# Designing a nanobody against a Ferrimonas VOC domain protein

The target is a VOC domain-containing protein from Ferrimonas, and the sequence used may be just one domain of it.

Target sequence: MRPRFQAGRHIIIRIPPHEYPGNLSFYRDVLALEEDANYVDQGLGAHCFCFGDKRLVLSEVKTISQLEIWLHVETDNVDDAAFFLATHGVVRRDEIAPLPDNGGFWVCSGSGVIHLIDAMAS

The binder is a 117-residue nanobody (VHH), starting from this sequence: QVQLQESGGGLVQPGGSLRLSCAASGSTVSGNTVGWYRQAPGKQREPVAISEPNNRTYYAEPVKGRFTISRDNAQNKVYLQMNSLKPEDTAVYYCWLFLQLLERESWGQGTQVTVSS

Here is the predicted structure of the unmutated complex.
């Protein structure tokens, strides 16, 4: 059975330390985007901005040398999605980051854009 | 030129077991996604079992608990152990390999499995 996919709410911008202040200043001070008051930073140093109906999360990451964008996709069935993606050669990347408690998982598109795949909100 | 050659099909009684084997040449099983598909008479080809390079496996719901996919990277082979076979498992079984770097798939020619009393 073909699972359904739709855009999730999160866009994560992972930024190396030398680029982080400029990127933070761009979104917070130049564009002056509203910061999400309900976002709880778990000690990661992340900032979360309201970006239309999306959450734009800026995260400083000391272990990368170039900026990365991670995207969020929702599906109506996480297990079926994992199987369906496997039949298209899209491999789960459980090593990239901790798996969310909702059964979600990480995949890369062909050239390496990382996507969180998790359940649609009920 | 990737070539996949299946073996191990045949006629078996309900409740019996078979082990399918797939020998790959022209590419390696290691680092690639491999699997087994089947096509029953009058039906579309469907995935049965998938093994990813990280040894994560997936099974179609009708075969969970009865079939086990495995790989032998050193011998460049893929296996499907089929236990507790049922008449509805009757199909041509195809070995499948997805070349991760080329994003291309390859298929074997198929081996017939018939489950009949």
């Amino acid at each position: 059975m073909r699972p359904r996919f739709q855009a999730g709410r999160h866009i994560i911008i992972r930024i190396p330390p030398h680029e982080y202040p400029g990127n933070l200043s761009f979104y917070r001070d130049v564009l002056a985007l509203e910061e999400d008051a309900n976002y709880v930073d778990q000690g990661l140093g992340a900032h979360c901005f309201c970006f239309g109906d999306k959450r734009l999360v800026l995260s400083e990451v000391k272990t990368i040398s170039q900026l990365e964008i991670w995207l969020h996709v929702e599906t109506d069935n996480v297990d079926d999605a994992a199987f369906f993606l496997a039949t298209h050669g899209v491999v789960r990347r459980d090593e990239i980051a901790p798996l969310p408690d909702n059964g979600g998982f990480w995949v890369c598109s062909g050239s390496g854009v990382i996507h969180l795949i998790d359940a649609m909100a009920s | 030129q990737v070539q996949l050659q299946e073996s191990g099909g045949g006629l078996v009684q309900p409740g019996g077991s078979l082990r399918l084997s797939c020998a790959a040449s022209g590419s390696t099983v290691s680092g690639n996604t491999v699997g087994w598909y089947r096509q029953a008479p009058g039906k579309q080809r469907e995935p049965v079992a998938i093994s990813e390079p990280n040894n994560r496996t997936y099974y179609a719901e009708p075969v969970k608990g009865r079939f086990t996919i495995s790989r032998d990277n050193a011998q460049n082979k893929v296996y499907l152990q089929m236990n507790s076979l049922k008449p509805e498992d009757t199909a041509v079984y195809y070995c499948w390999l997805f070349l991760q770097l080329l994003e291309r798939e390859s298929w074997g020619q198929g081996t017939q499995v018939t489950v009949s009393s």

The site on the target runs from a helical patch (Ala82, Phe83, Ala86, Thr87, His88) through a loop (Gly89, Val90, Val91, Arg92, Arg93) to the acidic helical residues Asp94 and Glu95. Numbering is sequential along each chain and follows no antibody scheme.

All structures and outcomes here are computed predictions, not measurements. Each variant is built on, and compared with, the baseline, meaning the best design so far. Substitutions are always in the binder.

## The CDR3 loop

What does Leu99→Asp do in CDR3?

Prediction: The variant comes out ahead. Neither leucine nor aspartate makes steady contact with the target, so contacts do not explain the gain. Asp99 joins the baseline.

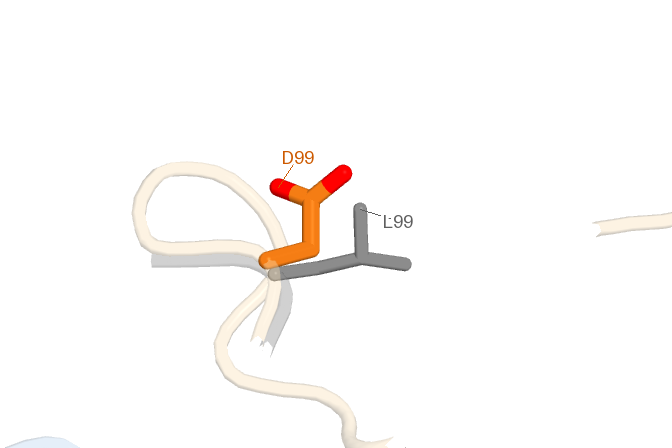
Leu99→Asp, with the old side chain in gray and the new in orange; target residues, blue in the close-ups, are too distant to be drawn here. These views use one predicted model apiece and draw its polar contacts as dashes; some don't hold up in repeat predictions, and the text doesn't count them.

## CDR2 across the helix and loop

How does Ile50→Lys/Glu52→Asn/Arg56→Ile fare in CDR2?

Prediction: It ranks far lower, with no reliable binding pose. In the baseline, Ile50 rests on the target's Phe83 and Thr87, and Glu52 on its Val91. Arg56 lies against the target's like-charged Arg92 and forms a salt bridge with Asp94. Placing a charge on the largely nonpolar helical patch and removing that bridge are both plausible costs, but their effects cannot be separated.

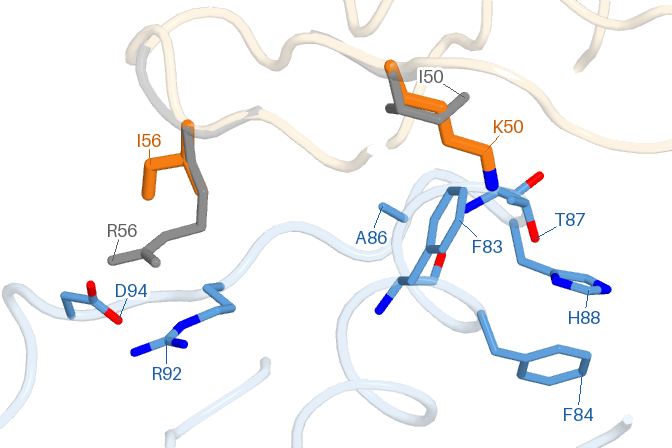
Arg56→Ile and Ile50→Lys, laid onto the earlier design's pose, beside target Phe83, Thr87, Arg92 and Asp94.

What about Ile50→Val/Glu52→Leu/Arg56→Asn at the same positions?

Prediction: This variant also falls far behind, and its placement on the target is uncertain. Valine keeps position 50 nonpolar, but again position 52 loses its acid and position 56 its bridge to the target's Asp94. Those shared losses may matter, though neither is tested alone.

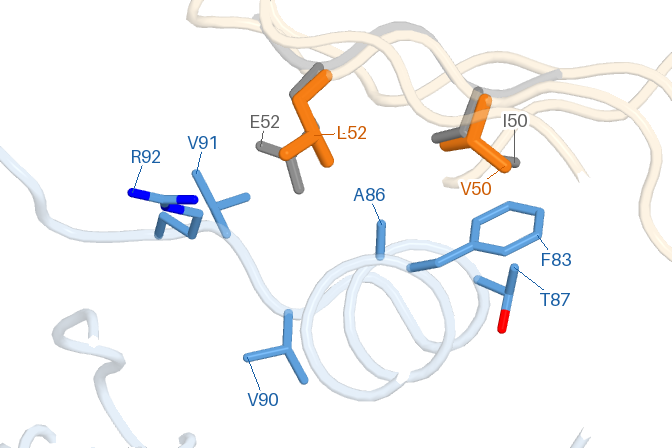
Ile50→Val and Glu52→Leu with target Phe83, Thr87, Val91 and Arg92.

Where does Pro53→Ile/Tyr58→Trp/Tyr59→Leu, also in CDR2, rank?

Prediction: Far below the baseline, again without a dependable pose. Pro53 and Tyr59 only graze the target's Val91 and Phe83, respectively, whereas Tyr58 lies across Ala82, Phe83 and Ala86. Tryptophan may be too bulky for that surface, although the other substitutions could also be responsible. The baseline still carries only Leu99→Asp.

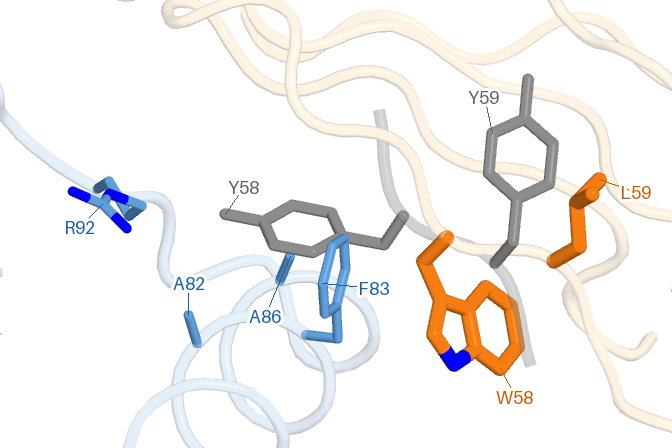
Tyr58→Trp and Tyr59→Leu near target Ala82, Phe83, Ala86 and Arg92.

## Around the target's loop

Does Thr33→Ser/Glu103→Asp, shortening side chains in CDR1 and CDR3, make a difference?

Prediction: The ranking is about level. Thr33 brushes the target's Ala86 and Val91, while serine reaches only Val91, and the binder's Ile50 picks up Ala86. Asp103 loses the faint touch that glutamate has with target Gly110. These marginal contacts seem to count for little, and the baseline stays.

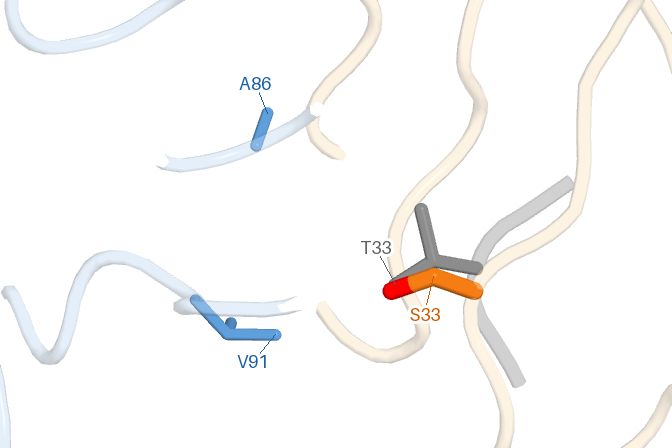
Thr33→Ser beside target Ala86 and Val91.

What follows from Glu52→Asp/Glu103→Arg, in CDR2 and CDR3?

Prediction: The pair ranks higher. Where Glu103 only skims target Gly110, arginine hydrogen-bonds to the backbone of His88 and Gly89, as suits a long side chain tipped with donors. Asp52 trades glutamate's packing on target Val91 for light contact with Val91 and Arg92, keeping an acid near that positive residue. Either change could supply the gain, and both are carried forward.

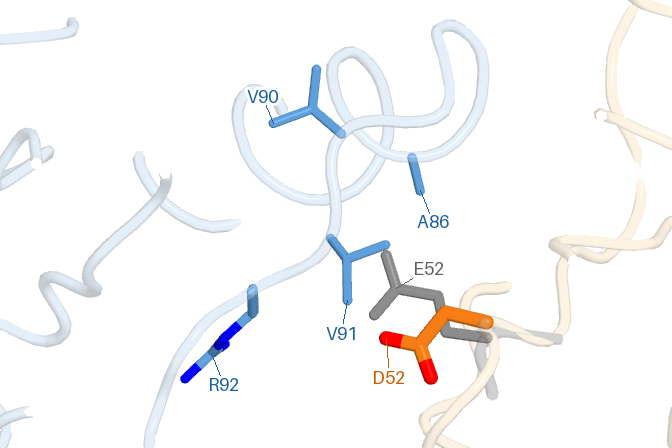
Glu52→Asp with target Ala86, Val90, Val91 and Arg92.

How does Gln100→Phe/Arg103→Ser in CDR3 compare?

Prediction: It comes out behind. Phe100 settles against the target's Gly89 and Val91 but cannot make glutamine's hydrogen bond to the Gly89 backbone. Ser103 gives up arginine's backbone bonds, and the binder's Phe98 loses contact with target His88. The new nonpolar packing apparently does not make up for these combined losses.

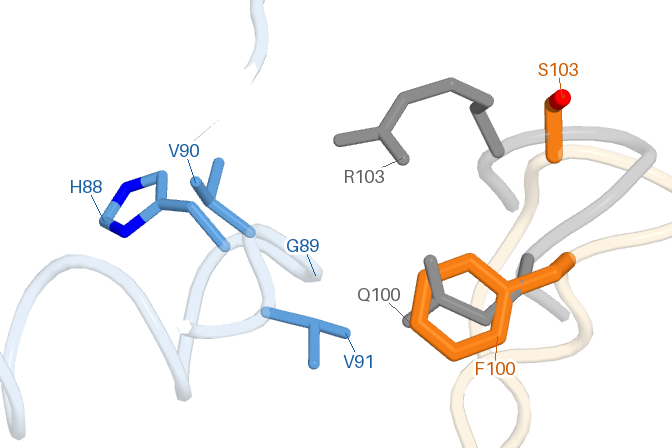
Gln100→Phe and Arg103→Ser along target His88, Gly89, Val90 and Val91.

And Arg103→Lys by itself?

Prediction: The result is essentially a tie. Lysine keeps the positive charge but has no lasting target contact, so arginine's bonds to His88 and Gly89 appear dispensable. This hints that Asp52, or simply removing Glu103, lies behind the earlier gain. Arg103 stays in the baseline.

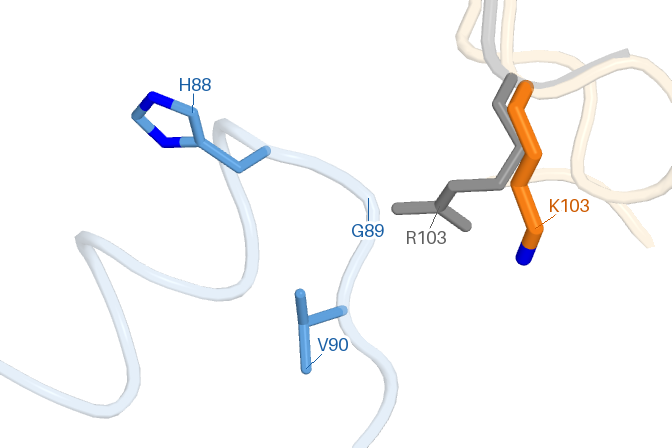
Arg103→Lys near target His88, Gly89 and Val90.

## The charged end and the helical patch

What happens with Pro53→Ala/Arg56→Tyr/Leu101→Glu, spanning CDR2 and CDR3?

Prediction: This variant moves ahead. Tyr56 gives up the salt bridge but lies against both Arg92 and Asp94 of the target, without placing a positive charge beside Arg92. Ala53 keeps proline's contact with target Val91, and position 101 stays off the interface.

Nearby, the binder's Asp52 gains a hydrogen bond to the Arg92 backbone, Asn54 meets Val91, and Ile50 reaches Ala86. Less repulsion and a better-seated CDR2 may explain the result, though no single substitution can take the credit. All three enter the baseline.

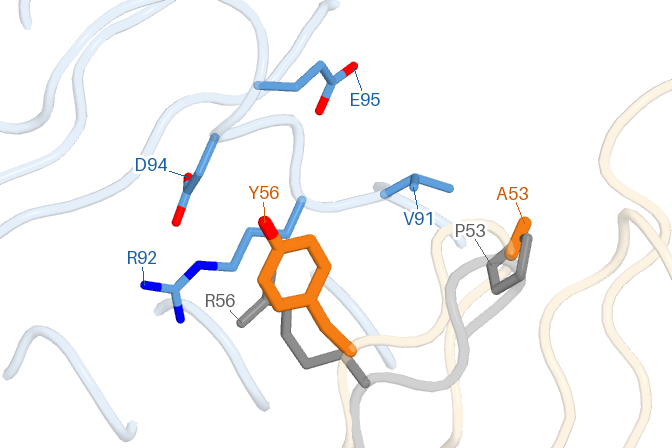
Arg56→Tyr and Pro53→Ala facing target Val91, Arg92, Asp94 and Glu95.

What is the effect of Tyr58→Phe in CDR2?

Prediction: The rank hardly moves. Phenylalanine covers the target's Ala82, Phe83 and Ala86 as tyrosine does, and also reaches Arg92. The ring seems to do the work on this nonpolar patch, with little need for the hydroxyl. Tyr58 is retained.

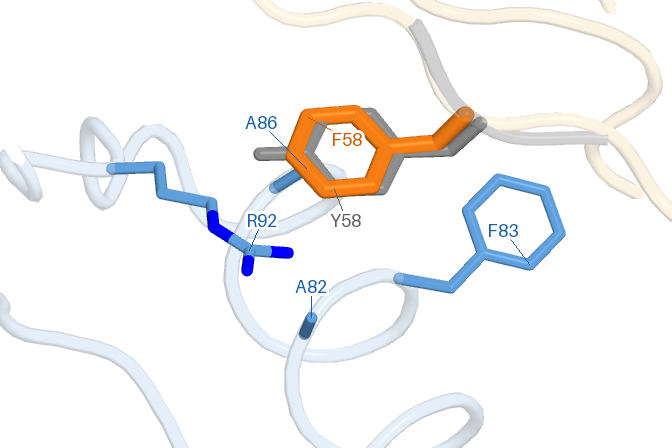
Tyr58→Phe against target Ala82, Phe83, Ala86 and Arg92.

How does CDR2 respond to Ile50→Leu/Asp52→Ala/Asn54→Val?

Prediction: The design drops far behind. Leu50 preserves isoleucine's contacts with target Phe83, Ala86 and Thr87. Ala52 still meets Val91 but loses the hydrogen bond to the Arg92 backbone. Val54 merely grazes Arg92, whereas asparagine rests on Val91 and bonds to both the Arg92 backbone and Glu95.

The binder's Ala53 and Ala60 also lose hold of target Val91 and Phe83, respectively, although Tyr56 gains a hydrogen bond to Asp94. The likeliest cause of the drop is that nonpolar side chains at 52 and 54 cannot sustain the polar network.

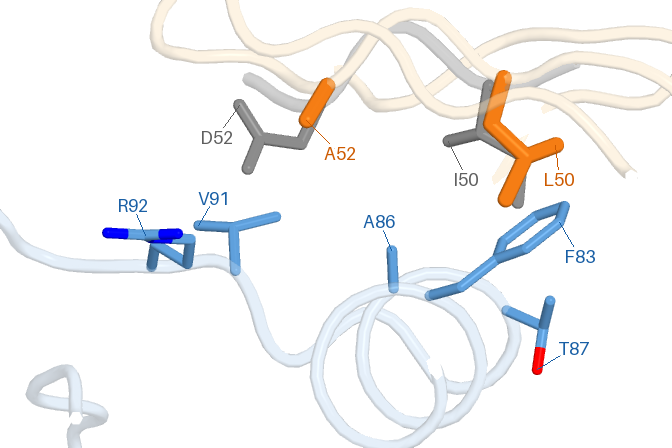
Ile50→Leu and Asp52→Ala with target Phe83, Ala86, Thr87, Val91 and Arg92.

Where does Ile50→Val/Tyr58→Phe/Tyr59→Phe leave the design?

Prediction: Roughly even with the baseline, which is kept. Val50 loses target Thr87 but holds Phe83 and Ala86. Phe58 again adds Arg92, and Phe59 skims Phe83 just as tyrosine does. The helical patch seems to accept modest nonpolar changes, which makes Val50 a less likely culprit in the earlier variant containing it.

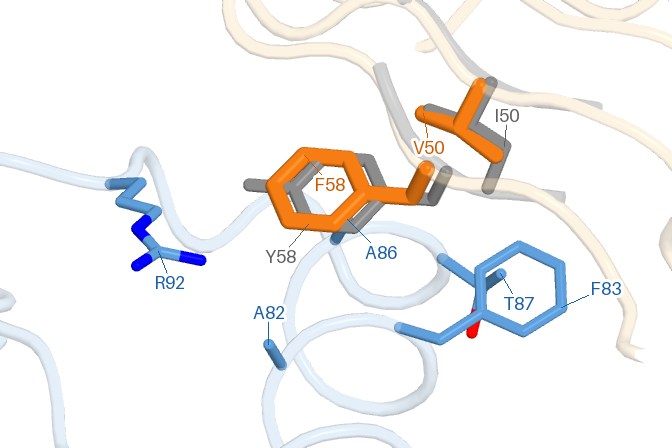
Tyr58→Phe and Ile50→Val over target Ala82, Phe83, Ala86 and Thr87.

What comes of Tyr56→Asp/Phe98→Thr, in CDR2 and CDR3?

Prediction: The variant ranks much lower. Asp56 replaces tyrosine's packing on target Arg92 and Asp94 with a negative charge close to Asp94. Thr98 only brushes Gly89, where phenylalanine covers His88 and Gly89. The binder's Tyr58 gains contact with Arg92, but the backbone bonds from Asp52 to Arg92 and from Arg103 to His88 disappear. Repulsion and lost aromatic packing may both contribute.

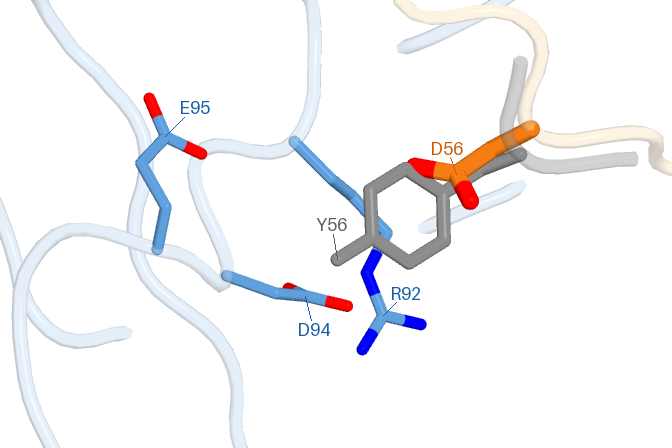
Tyr56→Asp beside target Arg92, Asp94 and Glu95.

## CDR3 beside the target's His88

How does Phe98→Tyr fare?

Prediction: It ranks about the same and is not adopted. Tyrosine keeps the ring against target His88 and Gly89, suggesting that either aromatic fits. The binder's Arg103 loses its bond to the His88 backbone at no evident cost.

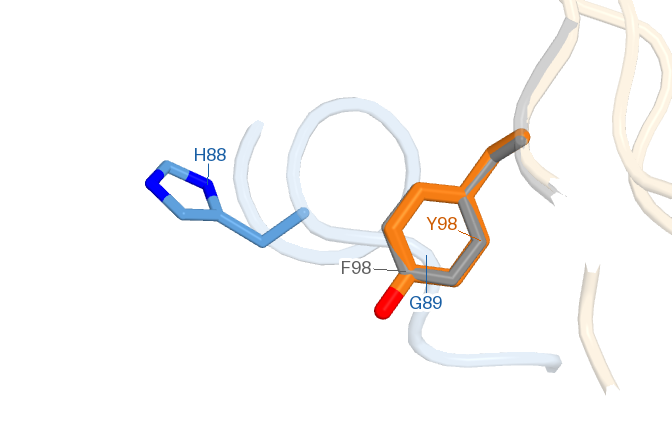
Phe98→Tyr against target His88 and Gly89.

What does Arg103→Pro do?

Prediction: There is no clear change. In this baseline, arginine bonds to the backbone of target His88, while proline makes no stable contact. Neither that bond nor the positive charge appears necessary, and the baseline stands.

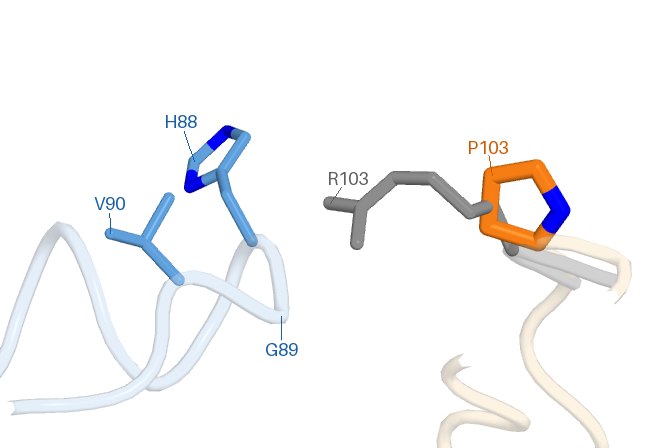
Arg103→Pro near target His88, Gly89 and Val90.

And Arg103→Met?

Prediction: The two come out about equal, so arginine remains. Methionine touches target His88 lightly, without the hydrogen bond, and the binder's Ala60 loses contact with Phe83. Position 103 again looks permissive.

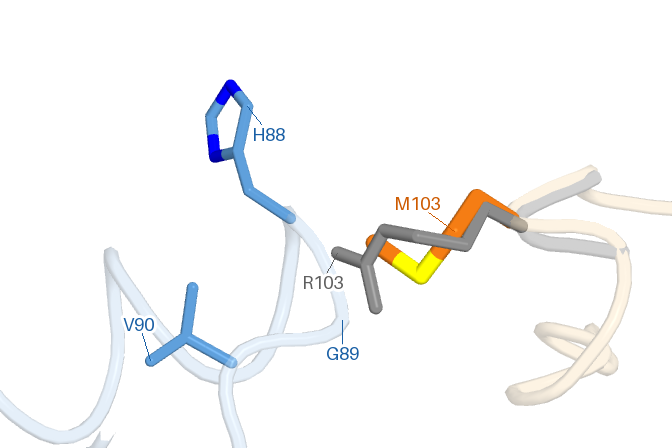
Arg103→Met alongside target His88, Gly89 and Val90.

## What the target wants from a binder

The best design carries Glu52→Asp/Pro53→Ala/Arg56→Tyr/Leu99→Asp/Leu101→Glu/Glu103→Arg. It comes out far ahead of the starting nanobody in the prediction, and its modelled interface is confident.

Final sequence: QVQLQESGGGLVQPGGSLRLSCAASGSTVSGNTVGWYRQAPGKQREPVAISDANNYTYYAEPVKGRFTISRDNAQNKVYLQMNSLKPEDTAVYYCWLFDQELRRESWGQGTQVTVSS

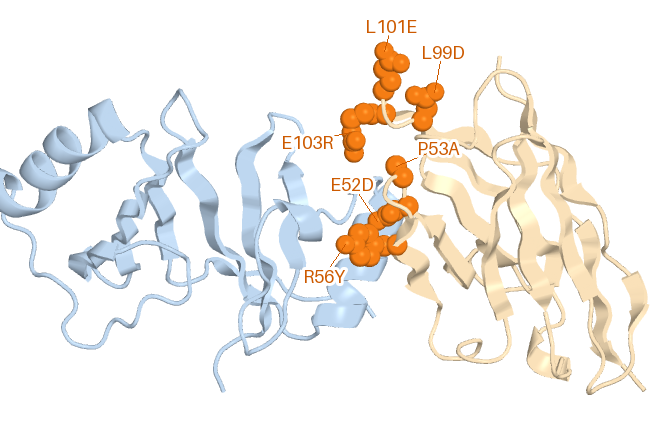
The final complex, with the target in pale blue, the binder in pale orange and side chains that differ from the start as orange spheres.

On the target's helical patch, the predictions favor nonpolar cover: Ile or Val at binder position 50, and Tyr or Phe at 58. The binder's Pro47, Ala60 and Trp96 complete the packing on Phe83 and Thr87, but their importance is untested.

Along the target's loop, they favor side chains that hydrogen-bond to the backbone. The binder's Asp52 and Asn54 hold Arg92, with Asn54 also reaching Glu95, and Gln100 holds Gly89. The binder's Ala53 sits on Val91.

Aromatic rings appear to suit both ends of that loop: Tyr56 against the target's Arg92 and Asp94, and Phe or Tyr at 98 against His88 and Gly89. Position 103 accepts Arg, Lys, Pro or Met, while the favored Asp99 has no steady contact to explain its benefit.

The predictions argue against nonpolar replacements at 52 and 54, an acid at 56, losing the ring at 98 or the hydrogen bond at 100, lysine at 50 and tryptophan at 58. Each warning comes from variants with several substitutions, so the individual costs remain inferences.